# Mutations in a minibinder designed against YncE

The target was YncE from Nonomuraea, annotated as a DNA-binding beta-propeller fold protein; the sequence used may represent one domain. The site lay across several strands and loops, with a mixture of charged, polar and hydrophobic side chains.

Target sequence: MPSGLALAAALLLGTGSLVNPAAAAPAIQARYAGLTTCAKPKRHICGPWRLWLKGGATLPLRDAQVRSLDEHGRKLALRAPIAVDAHGRFAAYFKTSTRRLVVRNLNTRKVVSIPGTAGATPRSLLMHELDLAVSPHGRYVVVDPIPGSSTTSVIEVATGKTWALPDYARVRGFSPDGRLLQVQLDFEESVVYRPGGTLPSGGAAVVGWVTMRDGGTHFAGVSREGRTTYVRFYAAATAMEHRHPLRMTLPRGHEPRRLDYTSSGRLVLLSLKQPGEYASRSIDPATGKIKVVDSFRISTHTWDVHLAGE

Starting binder sequence: MFLINKIEGFEVWEDDNGGVYLYVEKVDKVFKVNSEAFSEFLKEYGKKLTKEEIFTLKYLFDKYKHQRVSN

Modelled complex:
Amino acid sequence: MPSGLALAAALLLGTGSLVNPAAAAPAIQARYAGLTTCAKPKRHICGPWRLWLKGGATLPLRDAQVRSLDEHGRKLALRAPIAVDAHGRFAAYFKTSTRRLVVRNLNTRKVVSIPGTAGATPRSLLMHELDLAVSPHGRYVVVDPIPGSSTTSVIEVATGKTWALPDYARVRGFSPDGRLLQVQLDFEESVVYRPGGTLPSGGAAVVGWVTMRDGGTHFAGVSREGRTTYVRFYAAATAMEHRHPLRMTLPRGHEPRRLDYTSSGRLVLLSLKQPGEYASRSIDPATGKIKVVDSFRISTHTWDVHLAGE
Amino acid sequence: MFLINKIEGFEVWEDDNGGVYLYVEKVDKVFKVNSEAFSEFLKEYGKKLTKEEIFTLKYLFDKYKHQRVSN
Repeated sequence: MPSGLALAAALLLGTGSLVNPAAAAPAIQARYAGLTTCAKPKRHICGPWRLWLKGGATLPLRDAQVRSLDEHGRKLALRAPIAVDAHGRFAAYFKTSTRRLVVRNLNTRKVVSIPGTAGATPRSLLMHELDLAVSPHGRYVVVDPIPGSSTTSVIEVATGKTWALPDYARVRGFSPDGRLLQVQLDFEESVVYRPGGTLPSGGAAVVGWVTMRDGGTHFAGVSREGRTTYVRFYAAATAMEHRHPLRMTLPRGHEPRRLDYTSSGRLVLLSLKQPGEYASRSIDPATGKIKVVDSFRISTHTWDVHLAGE
Repeated sequence: MFLINKIEGFEVWEDDNGGVYLYVEKVDKVFKVNSEAFSEFLKEYGKKLTKEEIFTLKYLFDKYKHQRVSN
């Protein structure tokens, strides 16, 4: 007998593979972080930091510090910082129980505490005196202190290794793989920076509202002239346009808000129609094809909104 | 109104409806945090501010320009 019983048992038990196909949970993509308010007796913060997700669900971050603390550990009305990466996959914040800077992977739920002194609030600063940014993949956190105190720091999350930027430098974004930083100098110019390297780490300075591709060899920028929105492409080596721009007309009332490369080399354009109405469009730079990929409105009575990537 | 941030020479205030305002001590002026008001403020008073003060003002504006959805 061909193990007809073994084959039948394999069919009966092998159809057990039908019993348990892993249903993948939808990937989490955060649109923004914010603080819910309640109206009574006067409008006030009444909950934890919360992420609003693509698809309409929300995610409370109950371990995230909401209020800053004074030098004696007393709660202030001023808020501790939070950041969400440009792809909506990671959040950075101070963990309430430890007062340490952490990065949460929103999909795995893993929380990584930044080791050493890099994970602590600087001795001369309070949490509300800091802004945060987090790179795609959670590789880097940027700590951007209040002007006039200390300079912006770039922290490697896994090691706590830290690099200080010069005065007046700001981190405006990251490459999609999270390996490179777009550093704004002098309020206008963006340069490529590899942590631990020189500043700039190569190429010319690019003026304007731009986003950096992986490898740091190309930027794309968005501008508006009348009713036409342009996506322009720059070579990092020369800061010169290297191809014809793409053109589009956004829906009435919408203006370009943010442009980001994805890891595939596509672009995502976020547009805003006041008040608080957003739409994201995927742009294929090879074909110029544009597709709406998300649409949302900021929830009413929400304070301290932090868009993904900002 | 409630004070929600303060840096030397600058204050950030919030009204009951979620409107956010910047007070600039050096020129004793307040403006609502939106692009139109900021542009007009810089046009009228920007020459009276140092490079450091303009940097701080842009920092605060960028931080707060998206933070509220009013009733």

All structures and outcomes were computed, and none was confirmed by experiment. Each variant of the 71-residue binder was built on and compared with the best design so far, called the reference. The first reference was the starting design, which could not be placed confidently on the target.

## 1. Binder position 58

Mutating Lys58 to Tyr was predicted to boost binding, and the variant became the reference. The binder now had a defined pose, in which Tyr58, on helix 2, packed against target Phe187 and Trp209 and hydrogen-bonded to the Phe187 backbone. An aromatic ring probably suited this aromatic patch better than a flexible, charged lysine.

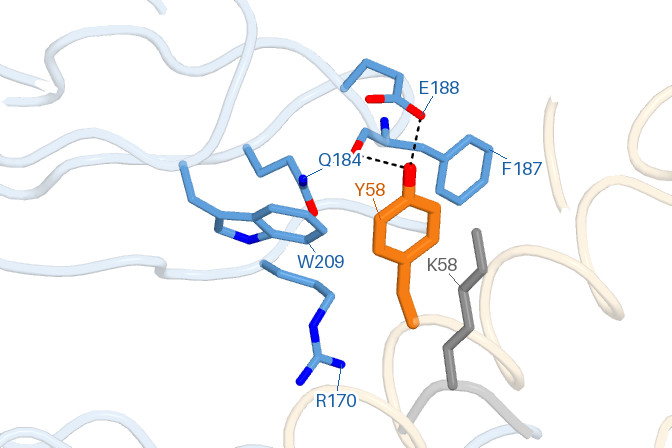
Lys58 to Tyr near target Phe187 and Trp209, with the old side chain gray, the new one orange and target residues blue. Throughout, dashed lines are the polar contacts of just the one model drawn; the description keeps to bonds found in a majority of the models.

## 2. Binder positions 52 and 63

Glu52 to His with Lys63 to Arg, both on helix 2, was favored by the calculation and carried forward. Glu52 had only grazed target Gly148 and Tyr168, whereas His52 packed against Pro147. Lys63 had formed a salt bridge with target Asp131; Arg63 rested against that residue and hydrogen-bonded to the His128 and Leu130 backbones, as arginine's multiple donors allow. The pose also shifted, bringing binder Phe2, Ile4 and Asn5 into contact, so neither mutation could be credited alone.

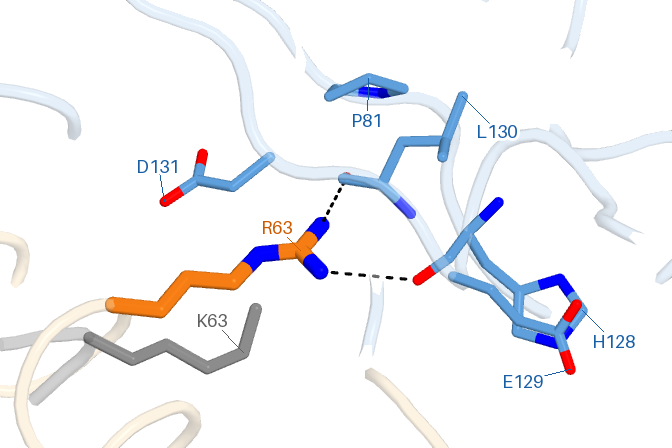
Lys63 to Arg near target His128, Leu130 and Asp131.

## 3. Binder position 67

Gln67 to Leu was predicted to be harmless but no improvement, leaving the reference in place. This loop residue kept its packing on target Val305 and added Asp304. Nearby, binder His66 exchanged a hydrogen bond with target Arg257 for one with the Val305 backbone.

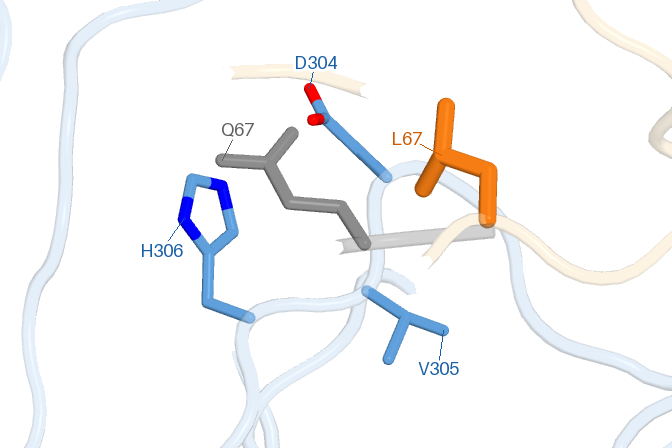
Gln67 to Leu near target Asp304, Val305 and His306.

## 4. Binder positions 2 and 63

Phe2 to Asn with Arg63 to Ala was predicted to diminish binding sharply and was discarded. No reliable pose remained. Phe2, on strand 1, had lain against target Trp303, and Arg63 had bonded to the His128 and Leu130 backbones. Losing the ring, the hydrogen-bond donors or both could have been responsible.

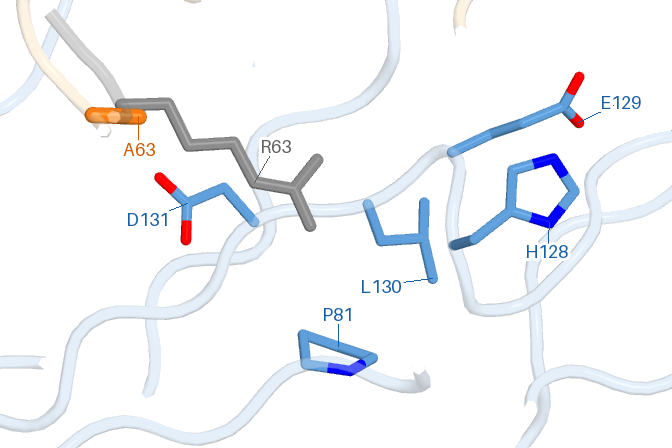
Arg63 to Ala near target His128, Leu130 and Asp131.

## 5. Binder position 55

Phe55 to Tyr left predicted binding essentially unchanged and was not retained. This helix 2 residue still packed on target Tyr168 and Phe187 but no longer on Pro147. The added hydroxyl made no hydrogen bond to the target.

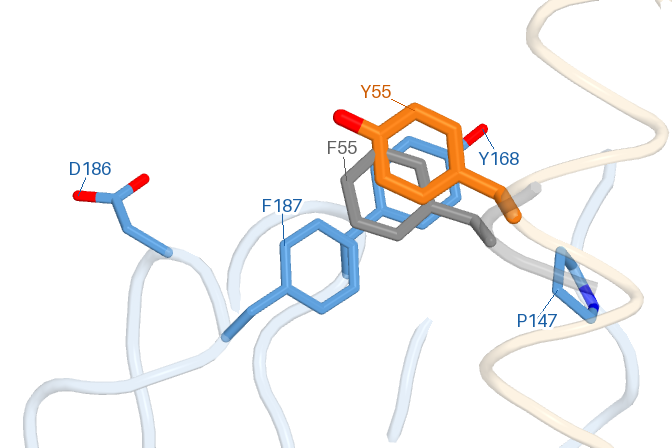
Phe55 to Tyr near target Pro147, Tyr168 and Phe187.

## 6. Binder positions 65 and 68

Lys65 to Tyr with Arg68 to Lys was neutral in the calculation, so the reference stood. On helix 2, position 65 traded a backbone hydrogen bond with target Arg257 for packing against it. In the following loop, Arg68 had lacked a stable partner, and Lys68 only skimmed the surface around target Gln274.

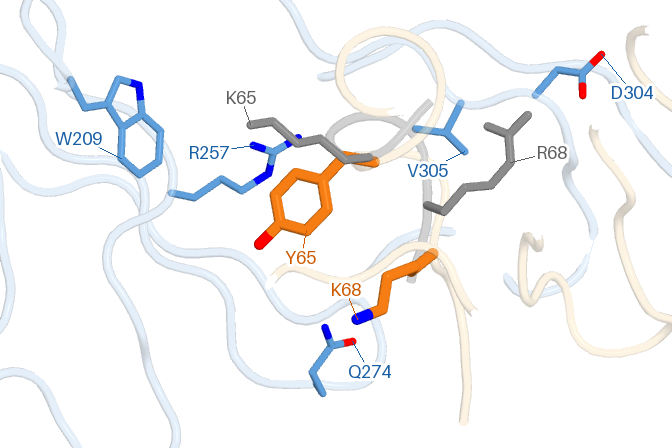
Lys65 to Tyr and Arg68 to Lys near target Arg257 and Gln274.

## 7. Binder positions 3 and 67

Leu3 to Met with Gln67 to His was expected to bind about as well as the reference and was set aside. Met3, on strand 1, kept little of leucine's packing on target Leu78. His67 hydrogen-bonded to target Arg257 instead of packing on Val305, while binder Ile4 and Asn5 lost contacts. Gains and losses may have cancelled.

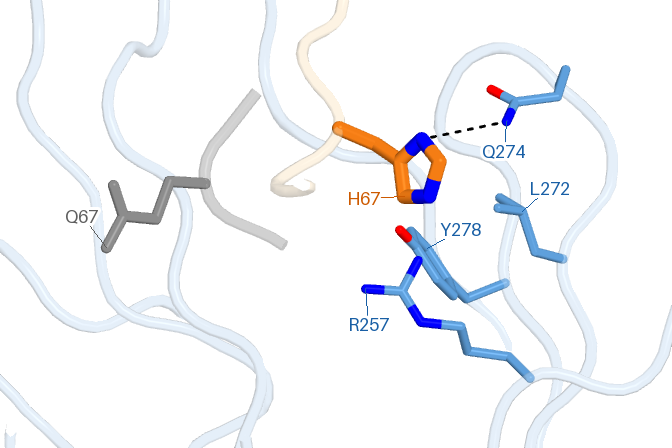
Gln67 to His near target Arg257 and Leu272, with the old binder overlaid on the new pose.

## 8. Binder position 67

Gln67 to Arg made no appreciable difference to predicted binding and was not kept. The longer side chain stayed on target Val305 and reached His306 with packing and a hydrogen bond, but binder Glu14 lost its salt bridge to target Arg79.

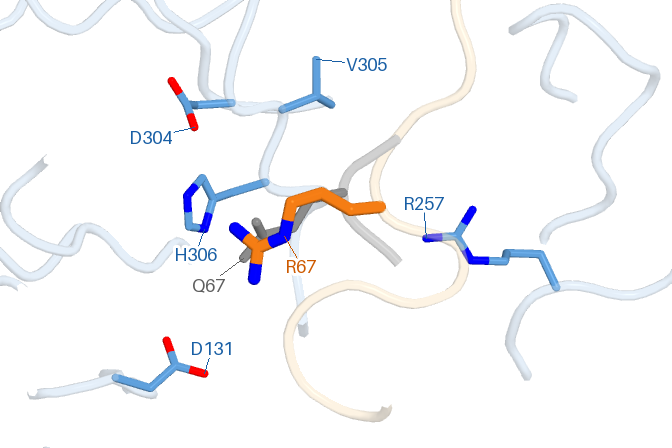
Gln67 to Arg near target Val305 and His306.

## 9. Binder positions 4 and 59

Ile4 to Asp with Tyr59 to Leu was strongly disfavored by the calculation and was dropped. The binder could no longer be positioned with confidence. Ile4, on strand 1, had packed on target Arg79. Tyr59, on helix 2, had lain along target Asp144 through Pro147 and hydrogen-bonded to the Asp131 and Asp144 backbones. Leucine's side chain cannot form such bonds, although the loss of hydrophobic surface at position 4 may also have mattered.

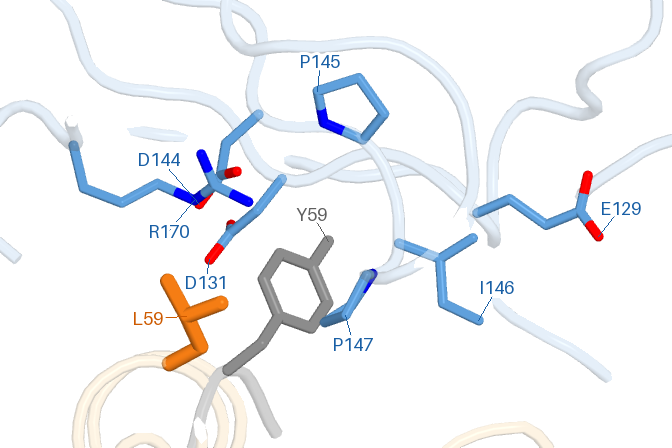
Tyr59 to Leu near target Asp131, Asp144, Ile146 and Pro147.

## 10. Binder position 15

Asp15 to Glu was predicted to be neither helpful nor harmful, and the reference was kept. Both acids, on strand 2, merely brushed target Trp303, so the extra length apparently had little to act on.

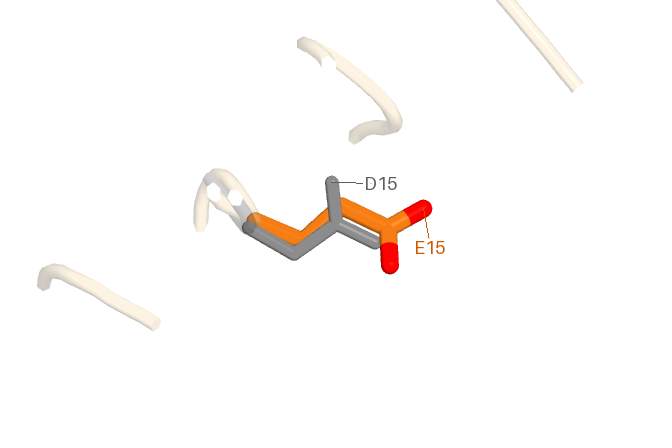
Asp15 to Glu, with no target residue near enough to be drawn.

## 11. Binder positions 58 and 63

Tyr58 to Val with Arg63 to Tyr was predicted to weaken binding and was rejected. The pose became uncertain. Valine was probably too short to replace tyrosine against target Phe187, and tyrosine lacked the multiple donors that arginine had offered the His128 and Leu130 backbones. The two effects could not be separated.

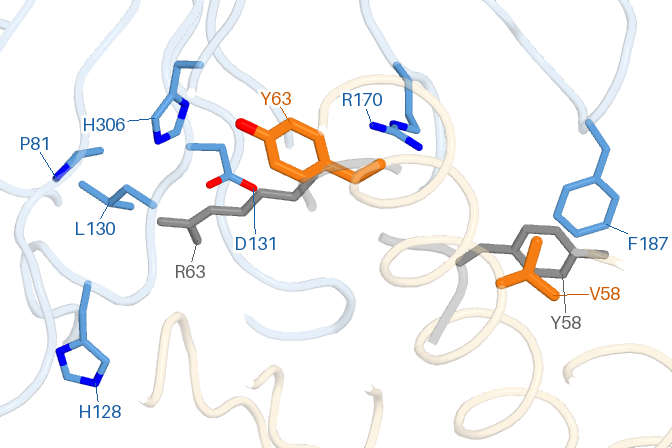
Tyr58 to Val and Arg63 to Tyr near target Phe187, His128 and Asp131.

## 12. Binder position 16

Asp16 to Ser had no clear effect on predicted binding and was not adopted. Before and after, this loop residue made only glancing contact with target Arg43 and Trp303, suggesting that its charge contributed little.

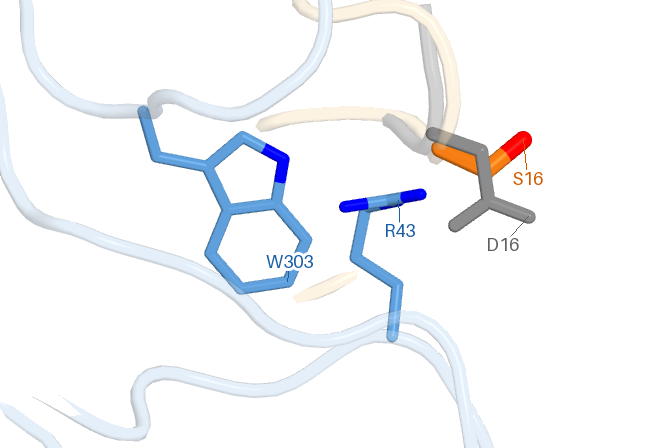
Asp16 to Ser near target Arg43 and Trp303.

## 13. Binder positions 7 and 59

Ile7 to Val with Tyr59 to Lys was predicted to strengthen binding greatly, and this variant became the reference. Lys59 replaced tyrosine's hydrogen bonds with a salt bridge to target Asp144 and a hydrogen bond to the Pro145 backbone, while packing on Ile146 and Arg170. Its long chain and charged tip plausibly suited a spot both hydrophobic and acidic. On strand 1, Ile7 had packed only on target Ile146; Val7 added Glu129 and Pro147.

The pose shifted, with binder Glu14 switching its salt bridge from target Arg79 to Arg43, and binder Lys6 gaining a backbone hydrogen bond to target His128. Neither mutation was tested alone.

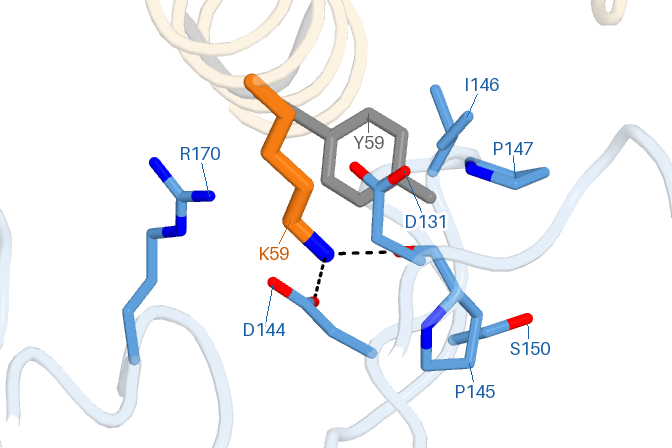
Tyr59 to Lys near target Asp144, Pro145, Ile146 and Arg170.

## 14. Binder positions 69 and 70

Val69 to Pro with Ser70 to Val was computed to be neutral and was not carried forward. In the terminal loop, Pro69 packed on target Pro275 and Ile298, where valine had only grazed Pro275. Val70, like serine, made little contact. The added packing brought no evident benefit.

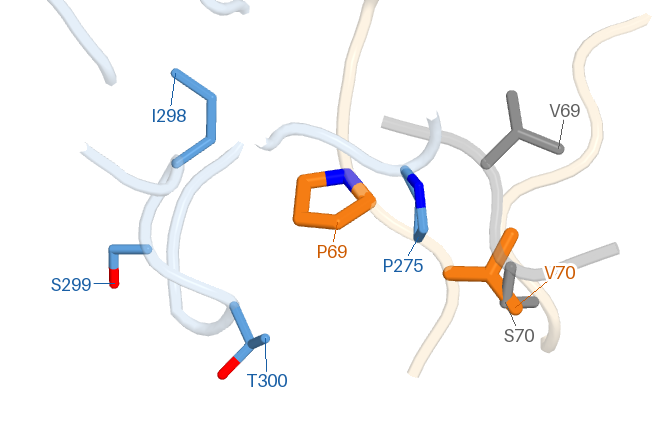
Val69 to Pro and Ser70 to Val near target Pro275 and Ile298, with the old binder overlaid on the new pose.

## 15. Binder positions 14 and 66

Glu14 to Gln with His66 to Tyr left predicted binding about level, and the reference stayed. On strand 2, Gln14 lost the salt bridge to target Arg43 and the hydrogen bond and most packing with Trp303. In the terminal loop, Tyr66 kept histidine's packing on target Arg257 and Leu272 but not its hydrogen bond to Arg257. The contacts did not explain why these losses cost so little.

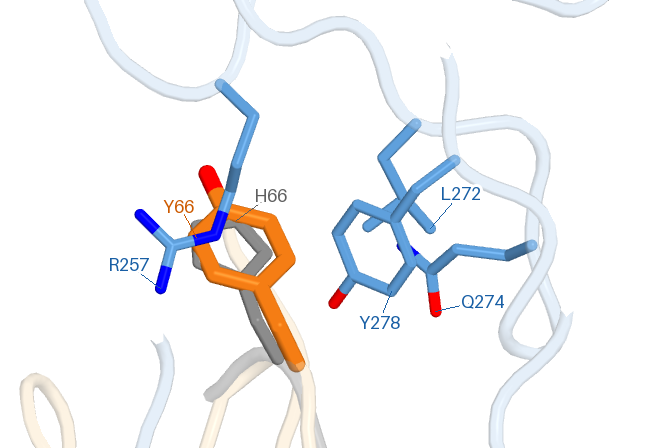
His66 to Tyr near target Arg257 and Leu272.

## 16. Binder positions 51 and 59

Lys51 to Tyr with Lys59 to Asn was expected to give a much weaker binder and was discarded. On helix 2, Tyr51 kept the packing on target Tyr168 and Phe187 but lost the salt bridge to Asp186. The shorter Asn59 contacted only target Ile146, by packing and a backbone hydrogen bond, giving up the Asp144 salt bridge. Removing two charge pairs was a plausible cause, though their shares were unknown.

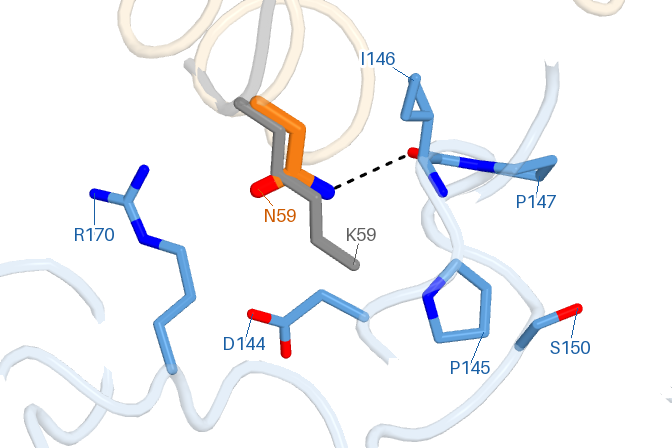
Lys59 to Asn near target Asp144, Pro145 and Ile146.

## 17. Binder positions 2 and 55

Phe2 to Ile with Phe55 to Leu was predicted to be harmless, with no gain, and was not retained. Ile2 stayed against target Trp303 but lost Arg43. Leu55 matched phenylalanine's contacts with target Gly148, Tyr168, Arg170 and Phe187. Hydrophobic bulk therefore seemed sufficient at both positions.

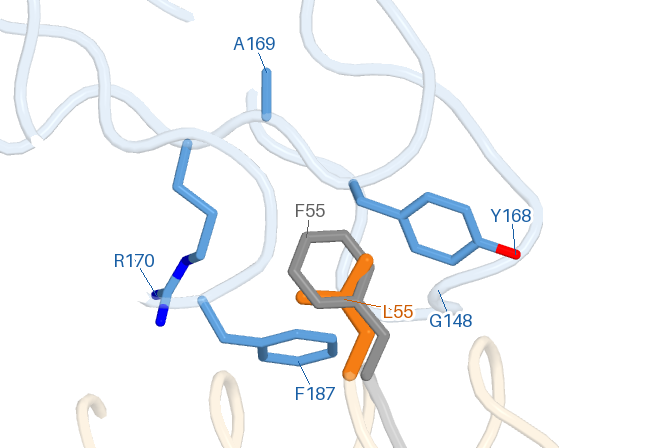
Phe55 to Leu near target Gly148, Tyr168, Arg170 and Phe187.

## What the predictions favored

Variant 13 was the best overall, with a confidently modelled interface and far stronger predicted binding than the start. It carried Ile7 to Val, Glu52 to His, Lys58 to Tyr, Tyr59 to Lys and Lys63 to Arg.

Final binder sequence: MFLINKVEGFEVWEDDNGGVYLYVEKVDKVFKVNSEAFSEFLKEYGKKLTKHEIFTLYKLFDRYKHQRVSN

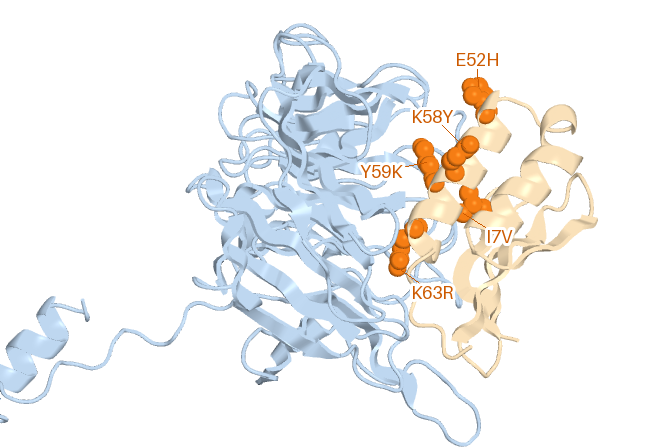
The final complex, with the target pale blue, the binder pale orange and side chains differing from the start as orange spheres.

Binder helix 2 carried most of the interface. The predictions favored tyrosine at position 58 against target Phe187, the only gain traced to a single mutation, and a sizeable hydrophobic or aromatic residue at 55 against target Tyr168 and Phe187. Around these, binder Lys51 paired with target Asp186, binder Lys59 with target Asp144, and binder Asp62, never varied, with target Arg170 and Arg172. In the final pose, binder His52 hydrogen-bonded to target Tyr168, and binder Arg63 to target His306 and the Val305 backbone. Strand 1 added hydrophobic packing, through position 2 on target Trp303 and Val7 on target Ile146 and Pro147.

The calculations disfavored variants that put leucine or asparagine at binder position 59, alanine or tyrosine at 63, or valine at 58, although each came paired with another mutation. Changes at positions 14 to 16 and 65 to 70 made little difference. Overall, the predictions favored a helix that covered the target's aromatic patch, matched its neighboring charges and kept long hydrogen-bond donors at positions 59 and 63.